# A nanobody against a Streptomyces TlpA family protein

The target is a TlpA family protein disulfide reductase from Streptomyces.

Target sequence: MKEGERPPAPDFSGTTLEGRTVHLSDYRGEVVVVNAWASWCGPCRIEAPELKKIQQRWKSRGLQVLGIDHDNNRADALAFQHDHHLGYPSLHDPSGRQALKLPHGLVNPQSLPFTIVVDEDGRIAAAQMGAVTATALRKAVTPLLRAAGKTPAAS

Starting nanobody, numbered sequentially along the chain: QVQLQESGGGLVQAGGSLRLSCAASGHTSSVNAMGWFRQAPGKEREFVGAIRLFGGRTSYADSVKDRFTISRDNAKNTVYLEMNNLKPEDTAVYYCAAKLFIFDDNSNEEDYDYWGQGTQVTVSS

In silico complex, binder last:
Amino acid sequence: MKEGERPPAPDFSGTTLEGRTVHLSDYRGEVVVVNAWASWCGPCRIEAPELKKIQQRWKSRGLQVLGIDHDNNRADALAFQHDHHLGYPSLHDPSGRQALKLPHGLVNPQSLPFTIVVDEDGRIAAAQMGAVTATALRKAVTPLLRAAGKTPAAS
Amino acid sequence: QVQLQESGGGLVQAGGSLRLSCAASGHTSSVNAMGWFRQAPGKEREFVGAIRLFGGRTSYADSVKDRFTISRDNAKNTVYLEMNNLKPEDTAVYYCAAKLFIFDDNSNEEDYDYWGQGTQVTVSS
């Protein structure tokens, strides 16, 4: 992808489900996989293990998964995170305000799940609506990680 | 997990029109764009055009711009390629393709995850 054709990602910011303050800009220098989900979302349950695989393969090697949780009830979101062993932080965003900051026409912000890939410079490089697979995620992130000089854990 | 079936190919006279269809089945809920490529004998496969399934934005190769139109029927998970003012150089096998992640450039063949088997279009002079 041409770098000059990538819109800047909004600086998604807020409190994680565990109460920690996080900004997307904290991850500059890494490829960030931003995933919008909710505990009541069937396809979100299907994709959760695929996101876990990508986080595990690339954790501390130049990639970070950051969730955006749309649940109104934080306890439901924490239970989902625990039950599915999500190994990455999620912002709690019951109002859906974070998704509204995305450029128009990229994804339907009211449809879950969706996934945004943000390059090391904080620009949106790819997007997908619907459940992701580890295979599709690897295809989307590998060129960005390679351009950034990163290598995965042994596959 | 996504199957693509092209149909509508055939023989047509130069200046004529033809509509290709591509029906998607299987796990289509994560398909975010569909495109058309073509390959003439002895040539590399080349981009024809694509459509984003959310919002309907289309893009086309320069060689077919203003002659070809891509449209969709979301109720049937079907994408169409309407080809008008056909020329002998449009003769090729036409392939439907689908991709999960949307990137900046829909013309990059490597970004497409699923492919149909192709349908022949022959334009006689």
């Amino acid at each position: 992808m041409k770098e000059g054709e990538r819109p800047p990602a909004p600086d998604f910011s807020g409190t994680t489900l565990e109460g920690r303050t996080v900004h997307l800009s904290d991850y500059r220098g890494e490829v960030v996989v931003v995933n919008a989900w909710a505990s009541w979302c069937g396809p979100c349950r299907i994709e959760a293990p695929e996101l876990k695989k990508i986080q595990q393969r690339w954790k501390s090697r130049g990639l970070q998964v950051l969730g955006i949780d749309h649940d109104n009830n934080r306890a439901d979101a924490l239970a989902f995170q625990h039950d599915h062993h999500l190994g990455y932080p999620s912002l709690h965003d019951p109002s859906g305000r974070q998704a509204l900051k995305l450029p128009h026409g990229l994804v339907n912000p009211q449809s879950l799940p969706f996934t945004i890939v943000v390059d090391e410079d904080g620009r949106i490089a790819a997007a997908q609506m619907g459940a992701v697979t580890a295979t599709a995620l690897r295809k989307a992130v590998t060129p960005l990680l390679r351009a950034a000089g990163k290598t995965p854990a042994a596959s | 997990q996504v199957q693509l079936q092209e149909s509508g190919g055939g023989l047509v006279q130069a200046g004529g029109s033809l509509r290709l269809s591509c029906a998607a089945s299987g796990h289509t809920s994560s398909v975010n764009a569909m495109g058309w490529f073509r390959q003439a004998p002895g040539k590399e496969r080349e981009f024809v055009g694509a459509i984003r399934l959310f919002g309907g934005r289309t893009s086309y190769a320069d060689s077919v711009k203003d002659r070809f139109t891509i449209s969709r029927d979301n109720a049937k998970n079907t994408v169409y390629l309407e080809m008008n003012n056909l020329k002998p150089e449009d003769t090729a096998v036409y392939y439907c393709a689908a991709k999960l992640f949307i990137f900046d450039d829909n013309s990059n063949e490597e970004d497409y995850d699923y492919w149909g088997q192709g349908t022949q279009v022959t334009v006689s002079s």

All structures and binding changes described here come from computational prediction, not from measurement.

## Trial 1: F101L and D104E

Both mutations lie in the binder's CDR3. F101 rests against the target's T115, V117, A126, A127, Q128, V132, A136, L137 and A140, while D104 touches target M1. Predicted binding is greatly reduced, and the starting design remains the current lead. L101 reaches only Q128 and A136, and E104 forms a salt bridge with target R6. The lost nonpolar contact is a plausible cause, although the mutations are not tested separately.

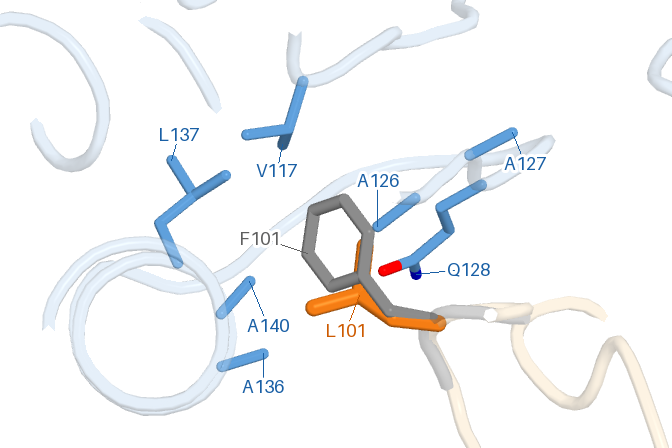
F101L near target V117, A126, Q128, L137 and A140, with the old side chain gray, the new one orange and target residues blue. Only one of the repeated predictions is pictured each time, with dashes for its possible hydrogen bonds; the text goes by what most predictions agree on, which may be fewer bonds.

## Trial 2: F54L

In the binder's CDR2, F54 lies against target G105, V107, N108 and M129. The leucine variant is a far poorer predicted binder and is dropped. It cannot be placed reliably on the target. Leucine is also hydrophobic, so the site probably needs the size or flat face of the ring.

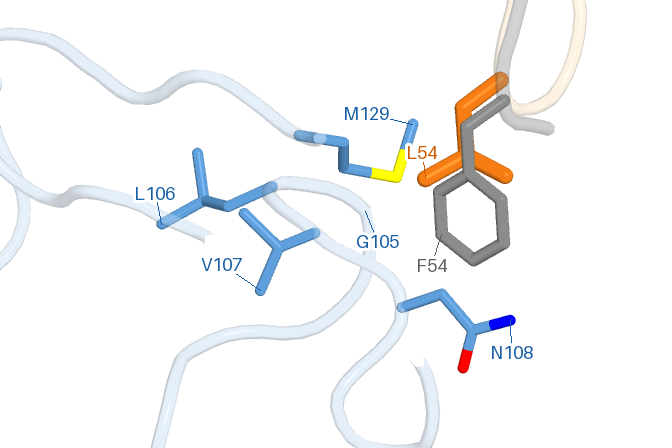
F54L beside target G105, V107, N108 and M129.

## Trial 3: F54L, L100V, F101H and D104G

Binder F54, F101 and D104 change along with L100, which grazes target A127, Q128 and A136. The set is expected to reduce affinity sharply and is rejected. No dependable binding geometry emerges. F54L is damaging by itself, so little can be learned about its companions.

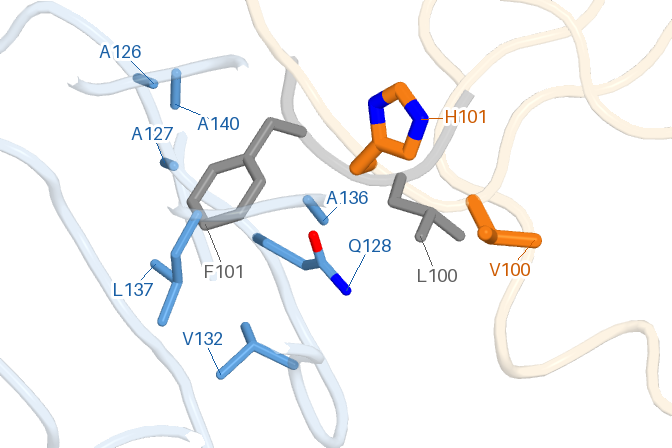
F101H and L100V near target A127, Q128, V132 and A136.

## Trial 4: F101V

Binder F101, which spans a largely nonpolar strand-and-helix patch of the target, is now mutated alone. Predicted binding is reduced, and the lead stands. V101 only brushes target A126, A127, Q128 and A136. Binder D104 gains a backbone hydrogen bond to A125, but binder S30 and Y112 lose their bonds to A131 and K139, and N32 leaves Q128. Valine seems too short to fill the site, which may unsettle the wider interface.

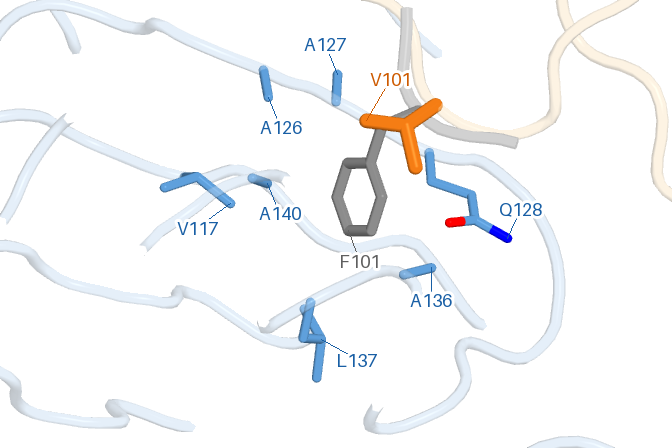
F101V among target V117, A126, Q128, A136 and L137.

## Trial 5: D113Q

D113, in the binder's CDR3, forms a salt bridge with target K139. With glutamine here, the design is a much poorer predicted binder and is set aside. Its position on the target is uncertain. An amide can make hydrogen bonds but has no charge, suggesting that the ion pair matters.

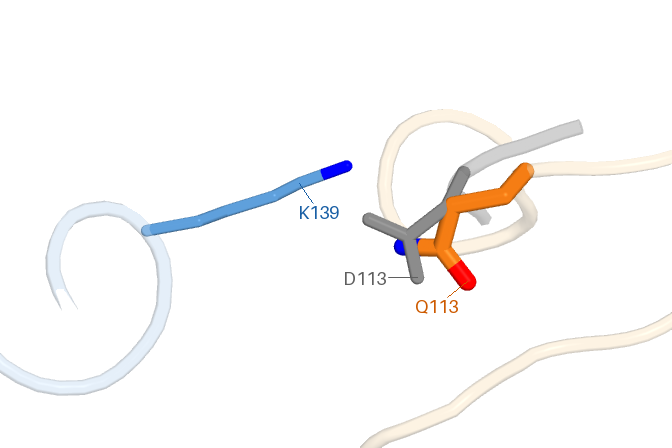
D113Q and target K139.

## Trial 6: F54L and F101I

Aliphatic side chains replace the binder's F54, next to target M129, and F101, next to target V117 and L137. Predicted binding falls steeply, so neither is kept. The model finds no convincing arrangement for the complex. F54L could account for this alone, leaving the effect of isoleucine unresolved.

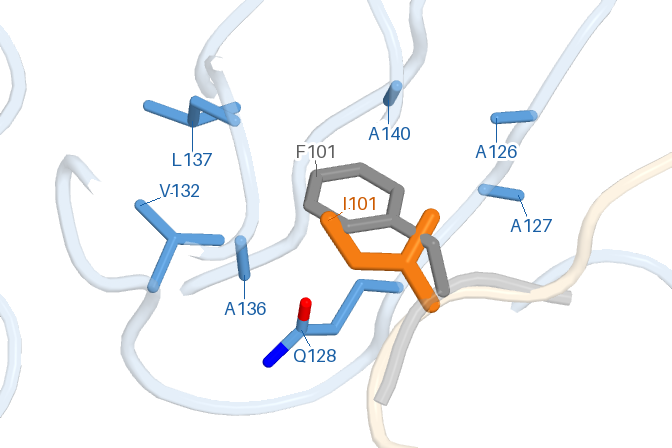
F101I near target A126, Q128, V132, A136 and L137.

## Trial 7: F54V, L100S, F101H and F103T

These mutations alter binder F54, L100 and F101 again, plus F103, which contacts target M1, A126 and A140. Together they are expected to reduce affinity greatly, and the lead is retained. The variant has no trustworthy placement. Removing so much hydrophobic surface is a likely reason, but no single mutation can be blamed.

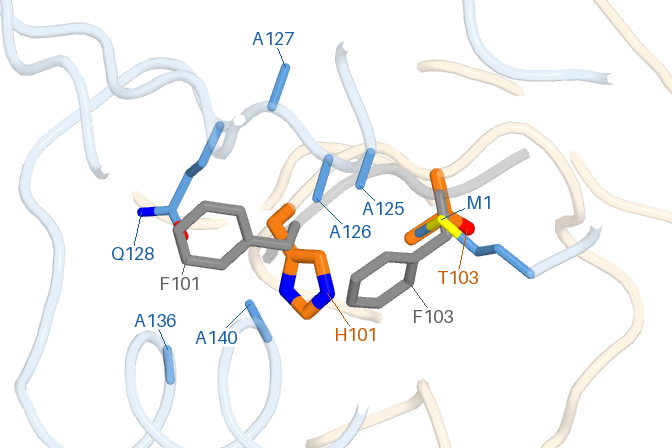
F101H and F103T, laid onto the earlier design's pose, near target M1, A126, Q128 and A140.

## Trial 8: L100N

Binder L100 has only glancing contact with target A127, Q128 and A136. The asparagine variant is a better predicted binder and becomes the current lead. N100 sits more closely against Q128 and A136. A compact polar group may suit the space beside the target's glutamine better than leucine does, although no new hydrogen bond is evident.

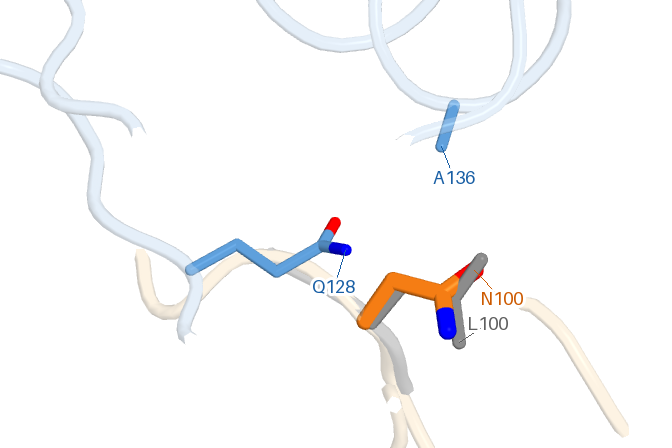
L100N beside target Q128 and A136.

## Trial 9: D104Y and Y112F

In CDR3, binder D104 touches target M1, and Y112 has a backbone hydrogen bond with target K139. Predicted binding is improved, and both mutations are carried forward. Y104 spreads across target E5, R6, P7, L106, I124 and A125, bonding backbone to backbone with A125. Binder D105 gains a salt bridge to R6, while F112 only skims K139. The broader contact around position 104 may explain the gain, but the two mutations are not separated.

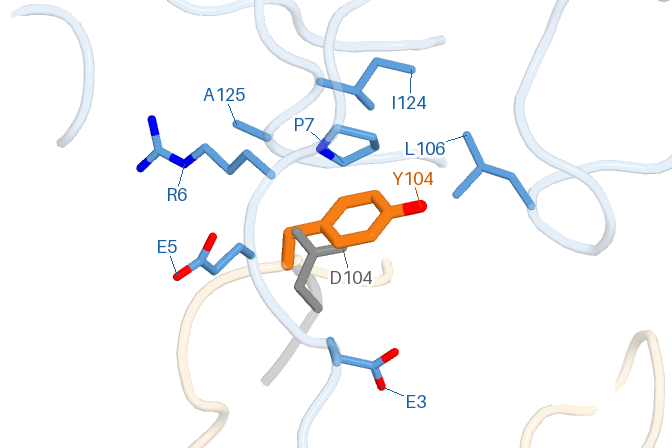
D104Y among target E5, R6, P7, L106, I124 and A125.

## Trial 10: I102F

Binder I102 shares a backbone hydrogen bond with A127 in a target strand. Phenylalanine here is expected to reduce affinity substantially and is not adopted. F102 keeps that bond and adds contact with target L106, but binder D111 loses its backbone bond with K139. The bulky ring may shift CDR3, so an added contact need not be a net gain.

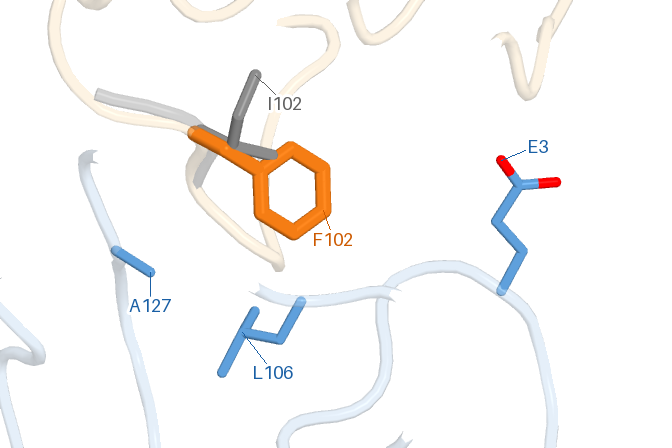
I102F near target L106 and A127.

## Trial 11: R52K, N100Q, F101P and S107P

Binder R52, in CDR2, and S107, in CDR3, lightly touch target G105 and E3, respectively. N100 adjoins Q128 and A136, and F101 covers the nonpolar patch. The variant is a far poorer predicted binder and is discarded. Its binding mode is unresolved. Proline at 101 removes the ring and constrains the backbone, making it a suspect, though the other mutations may contribute.

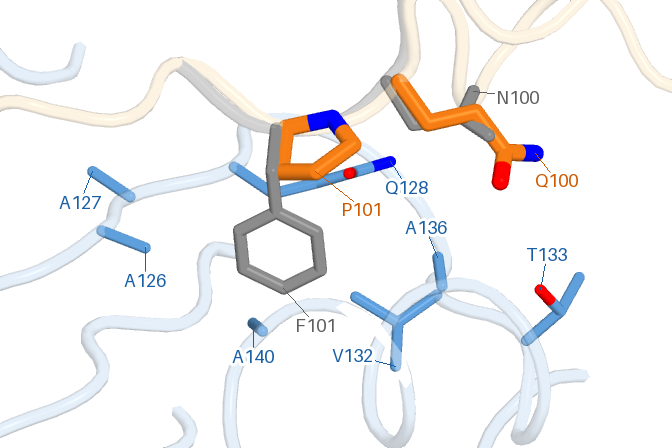
F101P and N100Q near target A126, Q128, V132 and A136.

## Trial 12: F54L, I102L, Y104H and N106L

Binder F54 contacts the target around M129, I102 bonds to A127, Y104 lies across R6 and its neighbors, and N106 has no consistent partner. Predicted binding is severely reduced, leaving the lead as it is. The complex cannot be modelled with confidence. F54L once more obscures the effects of the other mutations.

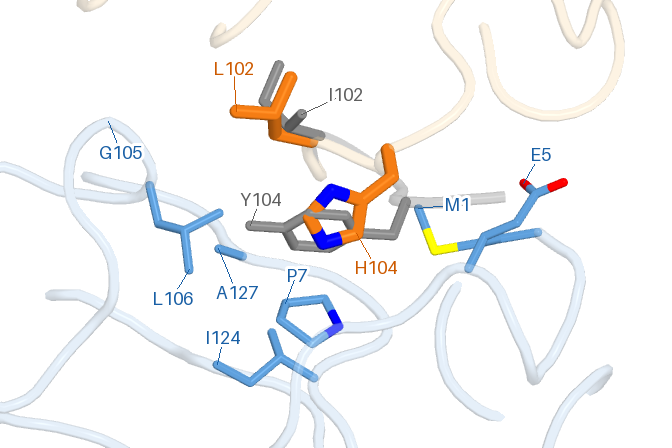
Y104H and I102L near target E5, P7, L106, I124 and A127.

## Trial 13: N32W

N32, in the binder's CDR1, nestles against target Q128 and M129 and hydrogen-bonds to the M129 backbone. Tryptophan is expected to reduce affinity sharply, so asparagine stays. No reliable complex is obtained. The large indole probably cannot fit where the small amide sits or reproduce its bond.

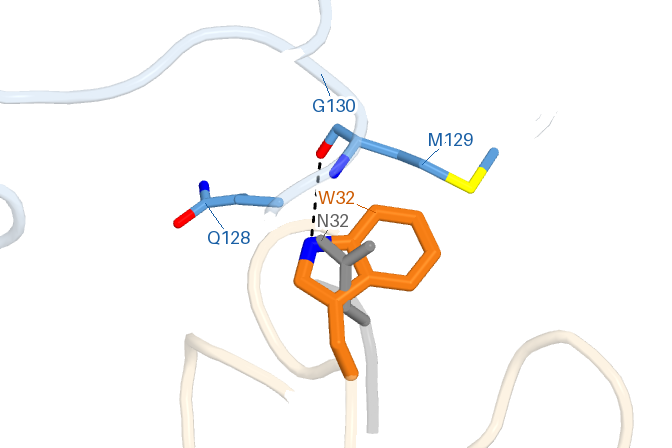
N32W beside target Q128, M129 and G130.

## Trial 14: R52S and D105E

Binder R52 grazes target G105, and binder D105 forms a salt bridge with target R6. This pair gives a much poorer predicted binder and is not retained. S52 has no lasting contact with the target, while E105 preserves the salt bridge. These small contact changes do not explain so large a loss.

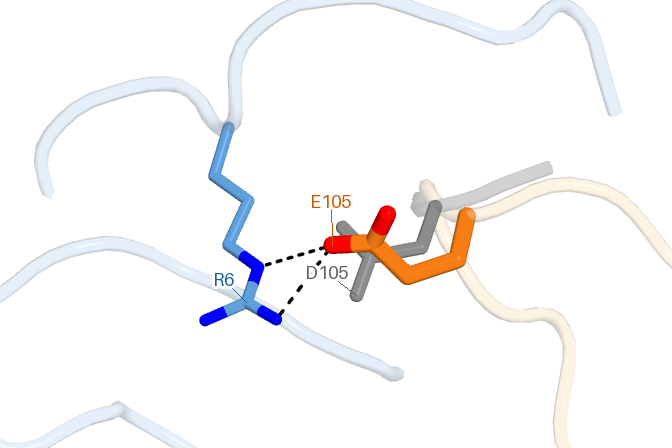
D105E and target R6.

## Trial 15: S30N, I102V, F103Y and Y104P

In CDR1, binder S30 touches target G130 and bonds to the A131 backbone. In CDR3, I102 bonds to target A127, F103 contacts A126 and A140, and Y104 covers the area around R6 and A125. The combination is expected to enhance affinity and becomes the current lead.

N30 and Y103 keep their predecessors' contacts, and V102 adds packing against A127 to its backbone bond. P104 touches only E5 and R6, and binder D105 loses its salt bridge. Proline may stiffen the loop and valine may fit the strand more neatly, but no mutation can be credited individually.

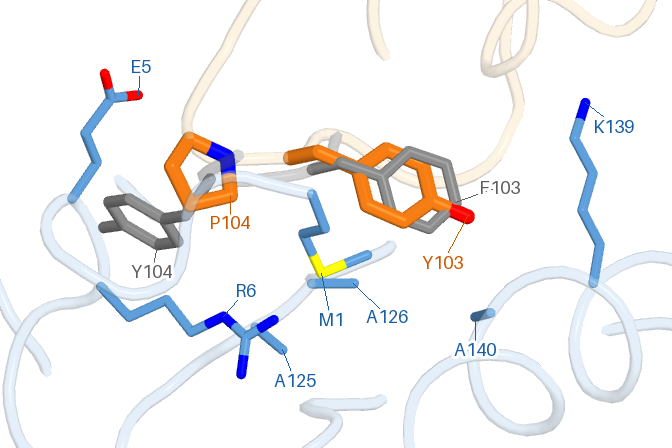
Y104P and F103Y near target E5, R6, A126 and A140.

## Trial 16: D105T

Binder D105 now has no regular partner on the target. With threonine, predicted binding is essentially unchanged, and the lead keeps its aspartate. T105 just brushes target E3 and G4, suggesting that the charge contributes little in this setting.

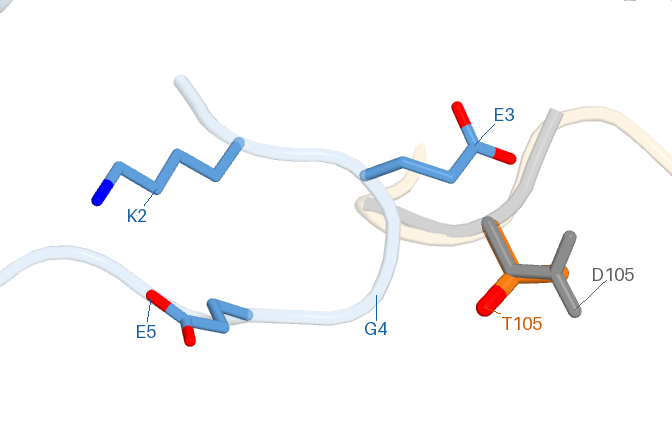
D105T near target K2, E3, G4 and E5.

## Trial 17: F101M and V102A

Binder F101 fills the nonpolar patch, while V102 lies against target A127 and bonds to its backbone. Predicted binding is strongly reduced, and both mutations are rejected. M101 retains target V117, A126, Q128, L137 and A140 but misses T115, A127, V132 and A136. A102 keeps only the backbone bond. Binder P104 gains contact with A125, while N100 loses A136. Looser packing at either mutated position could be responsible.

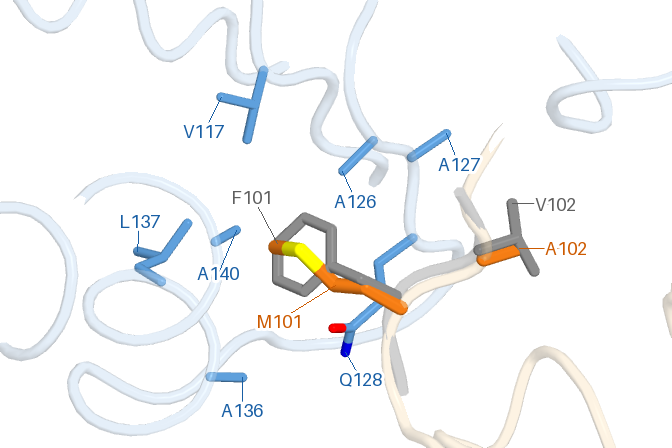
F101M and V102A near target V117, A127, Q128, A136 and L137.

## Trial 18: E110P

E110, in the binder's CDR3, has a backbone hydrogen bond with target K139. The proline variant is about equal as a predicted binder, so the lead is not replaced. P110 makes no persistent target contact. Binder P104 trades E5 and R6 for P7 and A125, D105 meets E5, and F101 loses V117. The bond at 110 appears dispensable, or is offset by these shifts.

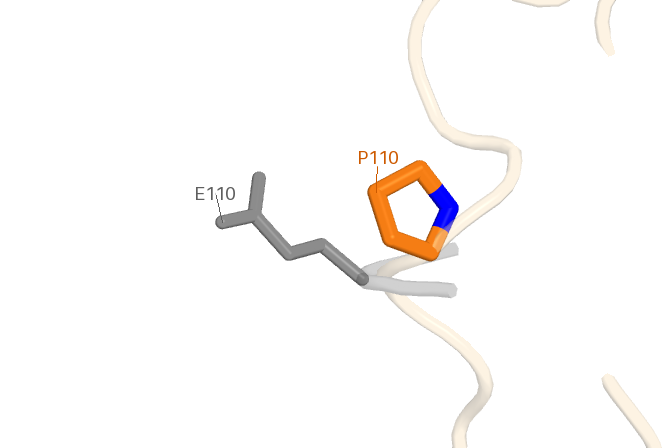
E110P, with no target residue close enough to be drawn.

## The final design

The best design is the lead from trial 15, which differs from the start by S30N, L100N, I102V, F103Y, D104P and Y112F. It is a far better predicted binder than the starting nanobody, and its interface is modelled with confidence.

Final sequence: QVQLQESGGGLVQAGGSLRLSCAASGHTSNVNAMGWFRQAPGKEREFVGAIRLFGGRTSYADSVKDRFTISRDNAKNTVYLEMNNLKPEDTAVYYCAAKNFVYPDNSNEEDFDYWGQGTQVTVSS

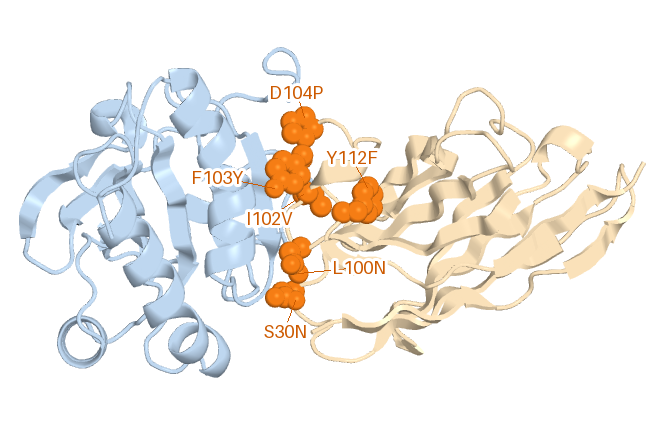
The whole final complex, with the target pale blue, the binder pale orange and side chains that differ from the start as orange spheres.

## What this target wants from a binder

The predictions favor two phenylalanine anchors: binder F101 on the patch around target V117, A126, V132 and L137, and F54 against target V107, N108 and M129. Every variant that replaces either ring fares worse. They also favor a small hydrogen-bonding side chain at binder 32 for the target's M129 backbone, and a negative charge at 113 for target K139.

Around F101, the preferred binder residues are asparagine at 100, a modest branched side chain at 102, whose backbone pairs with target A127, and an aromatic ring at 103 over A126 and A140. Serine or asparagine at 30 can bond to target A131. Position 104 accommodates tyrosine or proline in improved combinations, and 105 and 110 each tolerate a substitution in the final design.

The changes to avoid, on these predictions, are shrinking the anchors, neutralizing D113 and putting large aromatic side chains at binder 32 or 102.